The target was a pyridoxamine 5'-phosphate oxidase Alr4036 family FMN-binding domain-containing protein from Chytridiomycetes: MLAGNNDVPAWNPVLVRSYKKNYDQTKNEPVYVQIASAKSNGVPKIQRLVFQDFLRADPKVLLFSAATRNAELMAVVKGSQTHEIFWQMPKTGESFTISGRLYMVAAPTMSHRFGAPPRRVTIGDSDIHPDEFWEQERLRQWKRLSPIFRASFTWPAPGESKHSLPKDGSSVYRAPTVRLTGATGIDTGYKYTRLDAMDENAGVATGLFGALSGFVNGNGRAATNGGQLSKEEELRCVHNGALDNFCLLVMKAVRVEHWTPNTVAPPVRMLYEAMKDGSWTQEELNP

The starting design was an 88-residue minibinder: MDELIEFRLYLGRRVKEFLKEGNLKTAKFAARVGFRDNDKNLARIFRRLAKKAGVDPEEAVREARRYYSEGDLEALIDLDIKLAEKAA

Co-folded model of the target and the binder:
Amino acid sequence: MLAGNNDVPAWNPVLVRSYKKNYDQTKNEPVYVQIASAKSNGVPKIQRLVFQDFLRADPKVLLFSAATRNAELMAVVKGSQTHEIFWQMPKTGESFTISGRLYMVAAPTMSHRFGAPPRRVTIGDSDIHPDEFWEQERLRQWKRLSPIFRASFTWPAPGESKHSLPKDGSSVYRAPTVRLTGATGIDTGYKYTRLDAMDENAGVATGLFGALSGFVNGNGRAATNGGQLSKEEELRCVHNGALDNFCLLVMKAVRVEHWTPNTVAPPVRMLYEAMKDGSWTQEELNP
Amino acid sequence: MDELIEFRLYLGRRVKEFLKEGNLKTAKFAARVGFRDNDKNLARIFRRLAKKAGVDPEEAVREARRYYSEGDLEALIDLDIKLAEKAA
């Protein structure tokens, strides 16, 4: 028996070529797609998602980056069996509709991990455990993030009110927004700068490193100086918190529609579908 | 730097951070990523690290298996970091 789907489905080189035509790989800018899901009550939900990469060892597996603290996205990923990506290409006008299941690869320190992708999604190397494989991939993708995108994982949960009062009655927003200006390795070269003004009222424990350390690290314990962290320890806590907030969403496609515009002829719509035996069919549809 | 070596150094250092803080549960959970309860995986990892570090692969595997069977997570992580640093 072949080791799963060794053949590259016909849609895959089509998508890769379109991706290369539509995006400048040297600019390191985020690539946005839309994801559609059905909530448990049948109500549709559409959200923006960042396309991260094709899995190096199996390019028919798509990777997206997300923050685990994005509660709306996480709820949909956990609650839905199938998801659909709509990917509008900005230069060629092509679009791709990609359907499949999503799996989540979260930091190993996250106690509420949705299970790692099953072995059939990974390469058929029986010697490497899926948890090891996917954590390596999560870290590899983290290294590729631009400084500003990395820094976004220090930010407060998406979708919460920016200026609402905290439940405990304090008047100060407690999760400051920061900027990363010098990240290079997994955990090296980082420098964080607060994007909003540091308030003179920081005596309510809302200082940049104090708030971020308590928010993202979960450590709760001061390491030195009678309960005070050194500047280096604070930066490490901020970095670890950001990295622990970073996750990959993994889609193995089972259905792809490719729509190509034309100026002097009808558009072309191609359908690609995975069959139970692992092969793919291809069919031209009406545009 | 080699992607495997960078991964092992990072993971090992995070596990040691949790051990130093007394958070044994989190340390074991994070270590599970690199040290599954699977003799094949343990041998594969330490043989490969030892080869990259220029030390006897089978001796490294025997040492790792001993720490693992004894439940000495810190010794196992120390060996992993030591080999990764030599290979870096």

The site centred on a target helix running from acidic Asp131, Glu132 and Glu135, past Leu139, to basic Arg140 and Lys143. Around it lay a second helical stretch, Arg236 to Asp244, and loops bearing Pro108, His129 and Ile186. All structures and outcomes here were computed, not measured, and real binding may differ. Each variant was made from, and compared with, the best design so far, called the incumbent.

The F7R form of the binder was predicted to grip the target far less tightly. Phe7, in the binder's first helix, had rested against target Glu132, Glu135, Gln136 and Leu139, and with arginine no reliable complex emerged. The nearby acids apparently could not compensate for the lost aromatic packing or the cost of burying a charge beside Leu139.

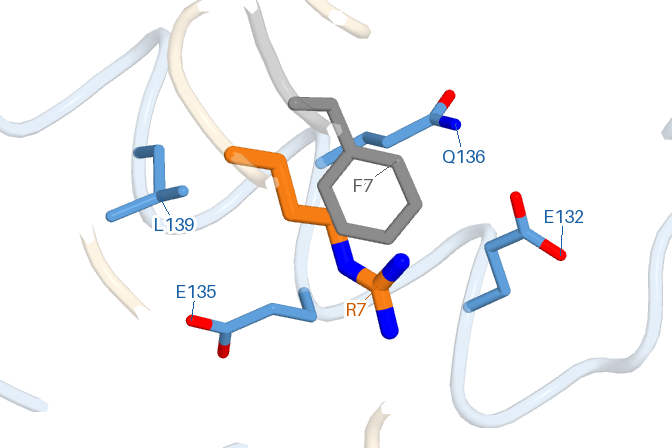
F7R, with the old side chain in gray, the new in orange, and target Glu132, Glu135, Gln136 and Leu139 in blue. In every panel, a dashed line is a polar contact in that particular model; the description keeps to bonds found in a majority of the models.

In the modelling, E3R bound less favorably than the incumbent. Glu3, near the start of the first helix, had formed a salt bridge with target Arg56. The variant's placement was uncertain, but reversing the charge plausibly turned attraction into repulsion.

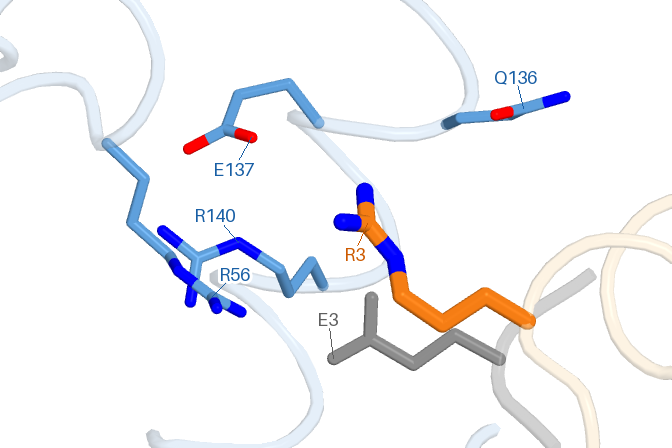
E3R with target Arg56, Gln136, Glu137 and Arg140.

Predicted affinity following E6S decreased sharply. Glu6, a turn further along, had packed against target Lys143 and Ile186, pairing with the lysine's charge and hydrogen bonding to the isoleucine's backbone. Serine, short and neutral, probably could not reach these partners, and the binder found no dependable position.

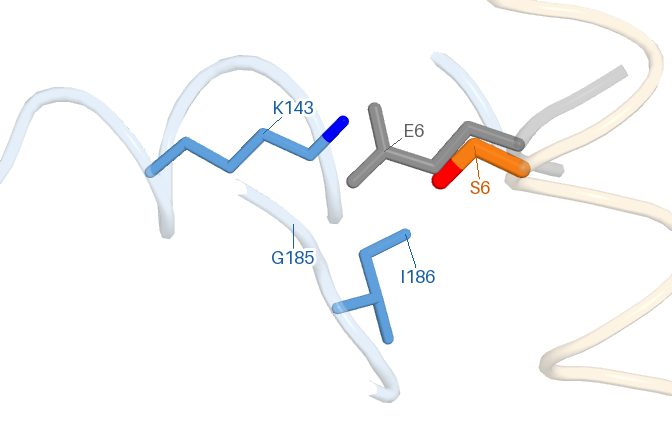
E6S with target Lys143, Gly185 and Ile186.

The computed outcome for E6L, V33L and R44Y together was a large loss. Besides Glu6, the variant replaced second-helix Val33, which had touched target Pro108 and Glu135, and third-helix Arg44, which had contacted target Asp127 and Ile128 and bridged to Glu132. No credible complex formed. Removing two salt bridges was a likely cause, although no single mutation could be blamed.

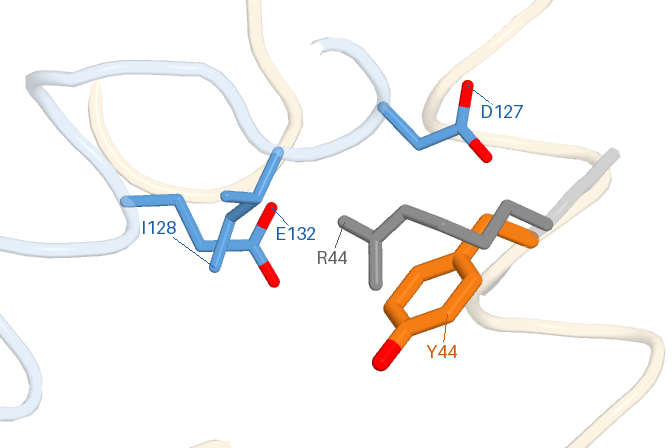
R44Y, overlaid on the earlier design's pose, with target Asp127, Ile128 and Glu132.

The E6W form was expected to hold the target far more weakly. Tryptophan offered ample surface but no charge for target Lys143, and the binding geometry was left unresolved. With a small and a large replacement both faring badly, the carboxylate of Glu6 seemed to be what counted.

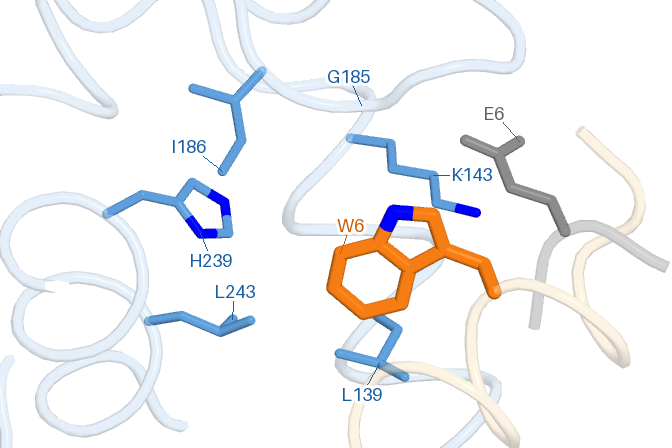
E6W with target Leu139, Lys143, Ile186 and Leu243.

The variant combining F7N, E21D and I45Q was modelled to bind about as favorably as the incumbent. In the first helix, Asn7 kept only the contact with target Leu139, and Asp21 lost a marginal one with Asn219. In the third, Gln45 hydrogen bonded to target Glu132, which isoleucine had only grazed, while binder Arg44 left Ile128. The new bond may have offset the lost packing, so a ring at position 7 was dispensable in this combination. The starting design remained the incumbent.

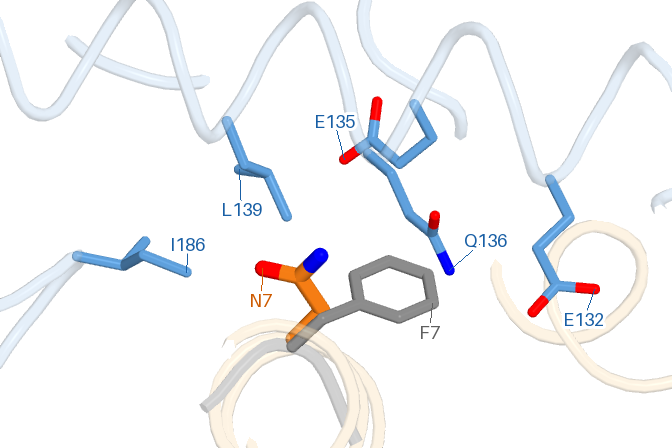
F7N with target Glu132, Glu135, Gln136, Leu139 and Ile186.

Predicted affinity increased following L4W. Leu4, in the first helix, had made no lasting contact, whereas tryptophan hydrogen bonded to target Glu132. Its indole supplied a donor that leucine lacks, which presumably outweighed binder Arg44 slipping off target Ile128. L4W was carried forward.

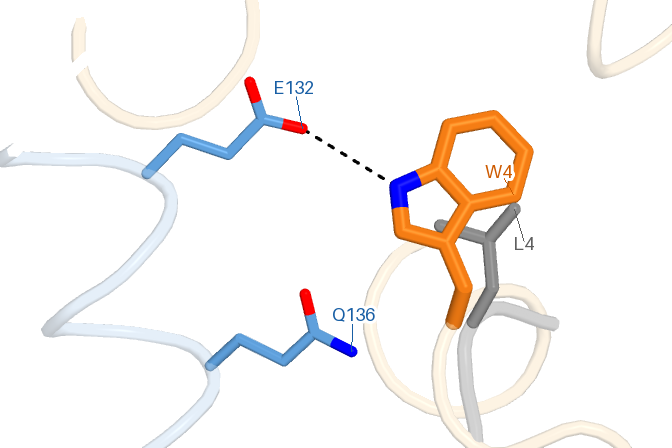
L4W with target Glu132 and Gln136.

Against this new incumbent, the computed outcome for E3I was a loss. Glu3 now lay against target Arg140, and isoleucine did likewise, though a hydrogen bond between binder Glu17 and target Asn240 disappeared. The local contacts did not explain the result, but together with E3R it suggested that an acid suited these basic surroundings.

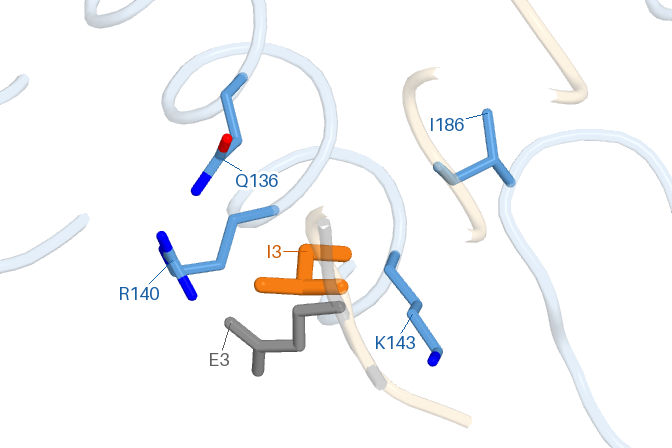
E3I with target Gln136, Arg140, Lys143 and Ile186.

The form carrying R8G, Y10F and K40R was predicted to grip far less tightly. In the first helix, Arg8 had paired with target Glu132, and Tyr10 had nestled among Leu139, Ile186, Asp187 and Leu243. Third-helix Lys40 had paired with target Asp127. The variant could not be placed with confidence. Glycine removed a charge and may have loosened the helix, but the missing tyrosine hydroxyl or the bulkier Arg40 could also have contributed.

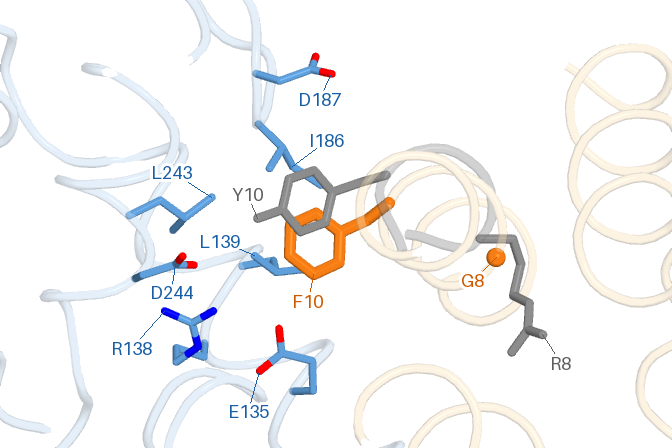
Y10F and R8G, overlaid on the earlier design's pose, with target Glu135, Leu139, Ile186, Asp187 and Leu243.

In the modelled complex, R36E bound less favorably than the incumbent. Arg36, in the loop after the second helix, had hydrogen bonded to target His129 and formed a salt bridge with Asp131. Glutamate still touched His129 but lost both polar links, and was probably repelled by the aspartate. Binder Phe29 also shifted from target Pro108 to Ser111.

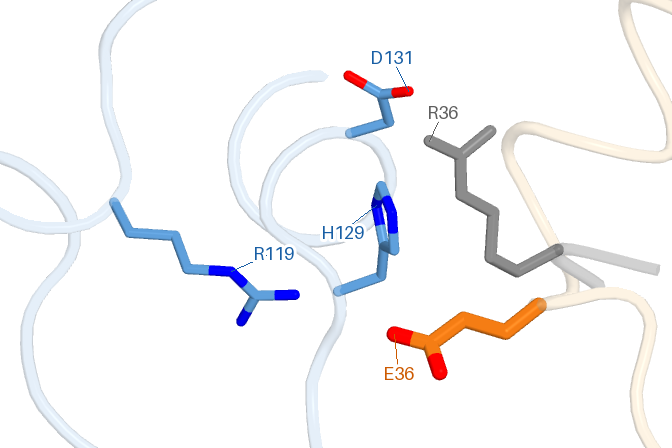
R36E with target Arg119, His129 and Asp131.

Expected affinity fell steeply following R14T. From the first helix, Arg14 had stretched across target Asn240 to a salt bridge with Asp244. Threonine has neither the length nor the charge for that, and sits less comfortably in helices, which may explain why no convincing complex appeared.

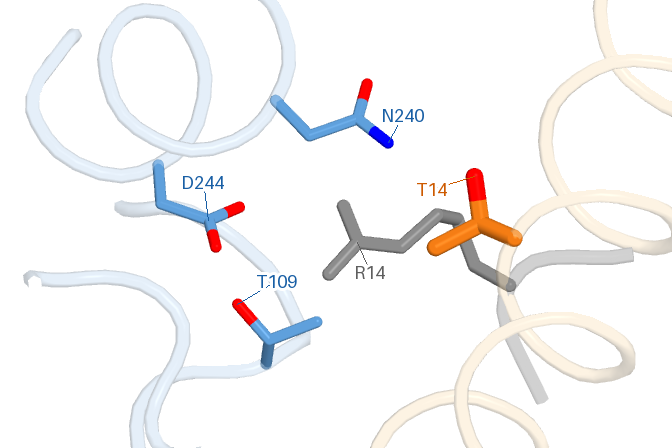
R14T with target Thr109, Asn240 and Asp244.

The predicted result of Y10E was a heavy loss. The ring of Tyr10 had covered target Leu139, Ile186 and Leu243, with Asp187 alongside. The variant's orientation was uncertain, but glutamate would have put a negative charge on a hydrophobic patch beside another acid.

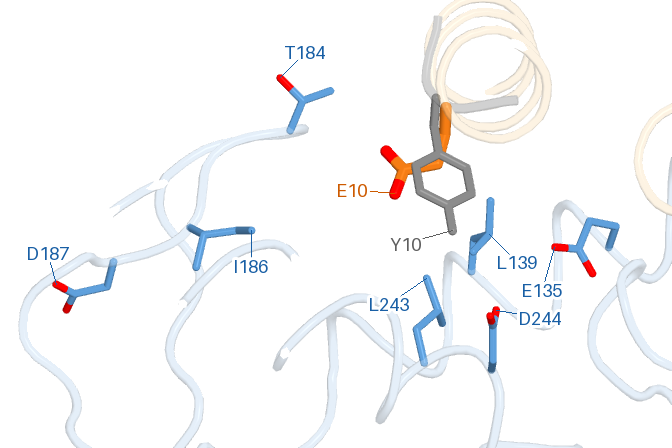
Y10E with target Leu139, Ile186, Asp187 and Leu243.

The V33K form was predicted to grip the target far more tightly. Lysine preserved valine's packing against target Pro108 and Glu135, and added a salt bridge to Glu135 and a hydrogen bond to the Ala106 backbone. Binder Thr26 also took over from Phe29 against Pro108. The lysine's hydrocarbon stem apparently did valine's job while its amine reached polar partners. This variant, carrying L4W and V33K, became the incumbent.

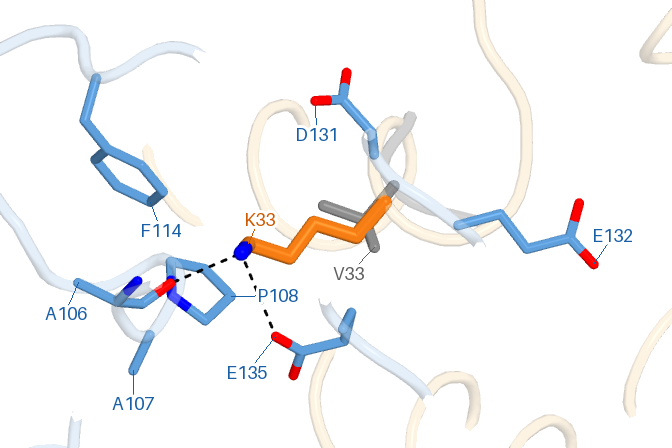
V33K with target Ala106, Pro108 and Glu135.

In the computed complex, K33F bound less favorably than the incumbent. The ring lay against target Pro108, Arg113, Asp131 and Glu135, but gave up both of lysine's polar bonds. Binder Trp4 also lost its bond to target Glu132, and Thr26 its contact with Pro108. Broader packing seemed a poor exchange for a matched charge, and Lys33 stayed.

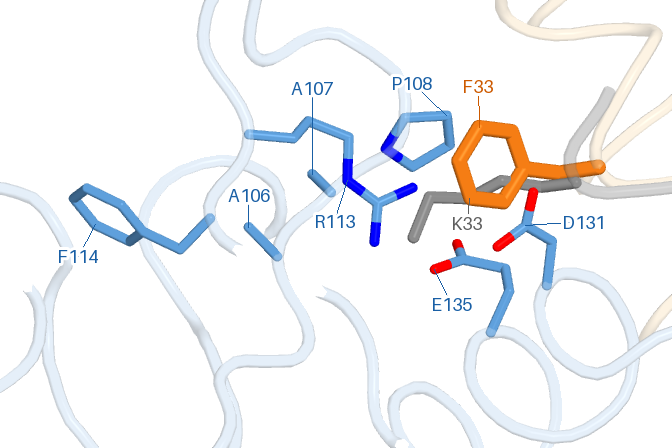
K33F with target Ala106, Pro108, Arg113, Asp131 and Glu135.

Modelled affinity increased following E21Q, G34M and R36G together. Gln21 had no persistent partner, second-helix Met34 only brushed target Glu132, as glycine had, and Gly36 surrendered the salt bridge to Asp131 and most contact with His129. Elsewhere, binder Phe7 moved from target Glu132 and Glu135 to Arg140 and Ile186, binder Leu11 met Glu135, and Trp4 lost its hydrogen bond. The mutated residues' own contacts did not explain the gain. A more flexible loop or altered internal packing may have reseated the binder, but no mutation was tested alone. All three were carried forward.

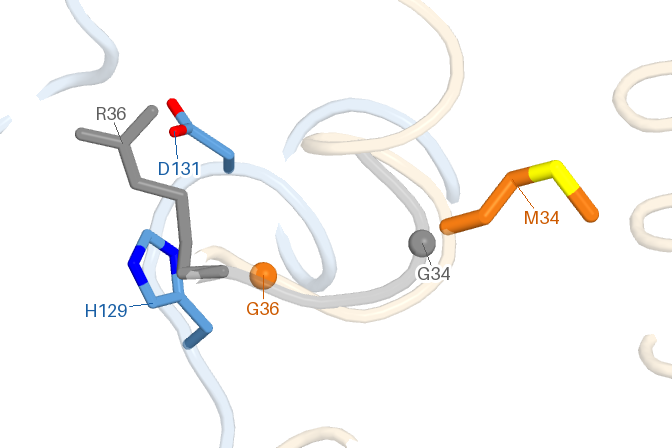
R36G and G34M with target His129 and Asp131.

The predicted outcome for F29N was a wash. Phe29, in the second helix, had leaned on target Pro108 and Ser111. Asparagine kept the proline contact and hydrogen bonded to the backbones of Pro108 and Met110, seemingly an even trade of packing for polar bonds. The incumbent stood.

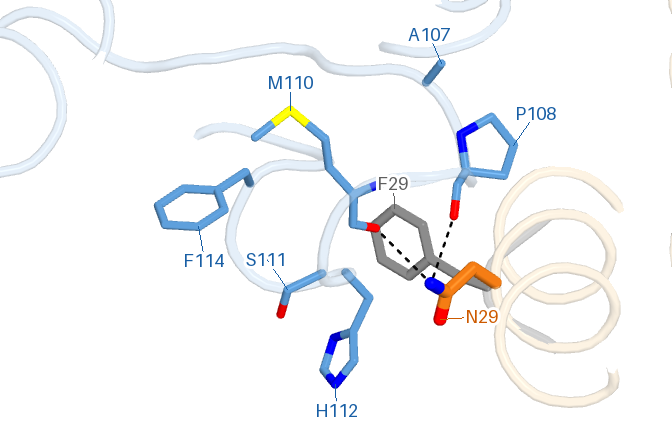
F29N with target Pro108, Met110 and Ser111.

The best design carried L4W, E21Q, V33K, G34M and R36G, and was predicted to bind far better than the start, with a confidently modelled interface: MDEWIEFRLYLGRRVKEFLKQGNLKTAKFAARKMFGDNDKNLARIFRRLAKKAGVDPEEAVREARRYYSEGDLEALIDLDIKLAEKAA

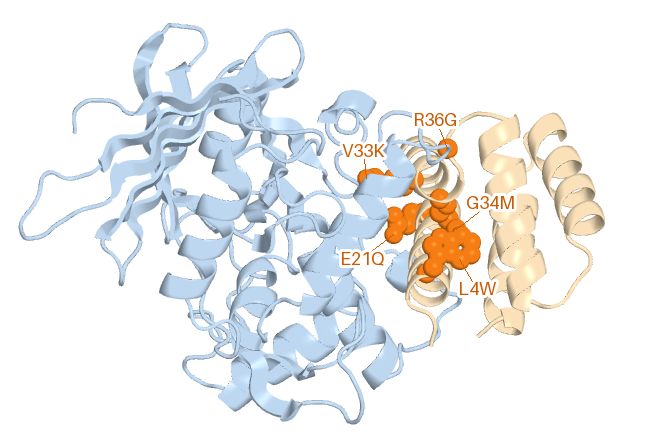
The final complex, with the target in pale blue, the binder in pale orange and side chains differing from the start as orange spheres.

Overall, the predictions favored a first helix with aromatic packing flanked by matched charges. Binder Tyr10 and Phe7 covered target Leu139 and Ile186, acids at binder positions 3 and 6 met Arg140 and Lys143, and binder Arg14 reached Asp244. On the second helix they strongly favored lysine at 33, packed against target Pro108 and bonded to Glu135 and the Ala106 backbone. Tryptophan at 4 helped, although its hydrogen bond did not persist, while Gln21, Met34 and Gly36 were supported only as a set. Asparagine was tolerated at 29, and at 7 alongside other mutations. The predictions argued against replacing the acids at 3 and 6, putting arginine at 7 or glutamate at 10 or 36, shortening Arg14 to threonine, and trading the charge of Lys33 for aromatic bulk.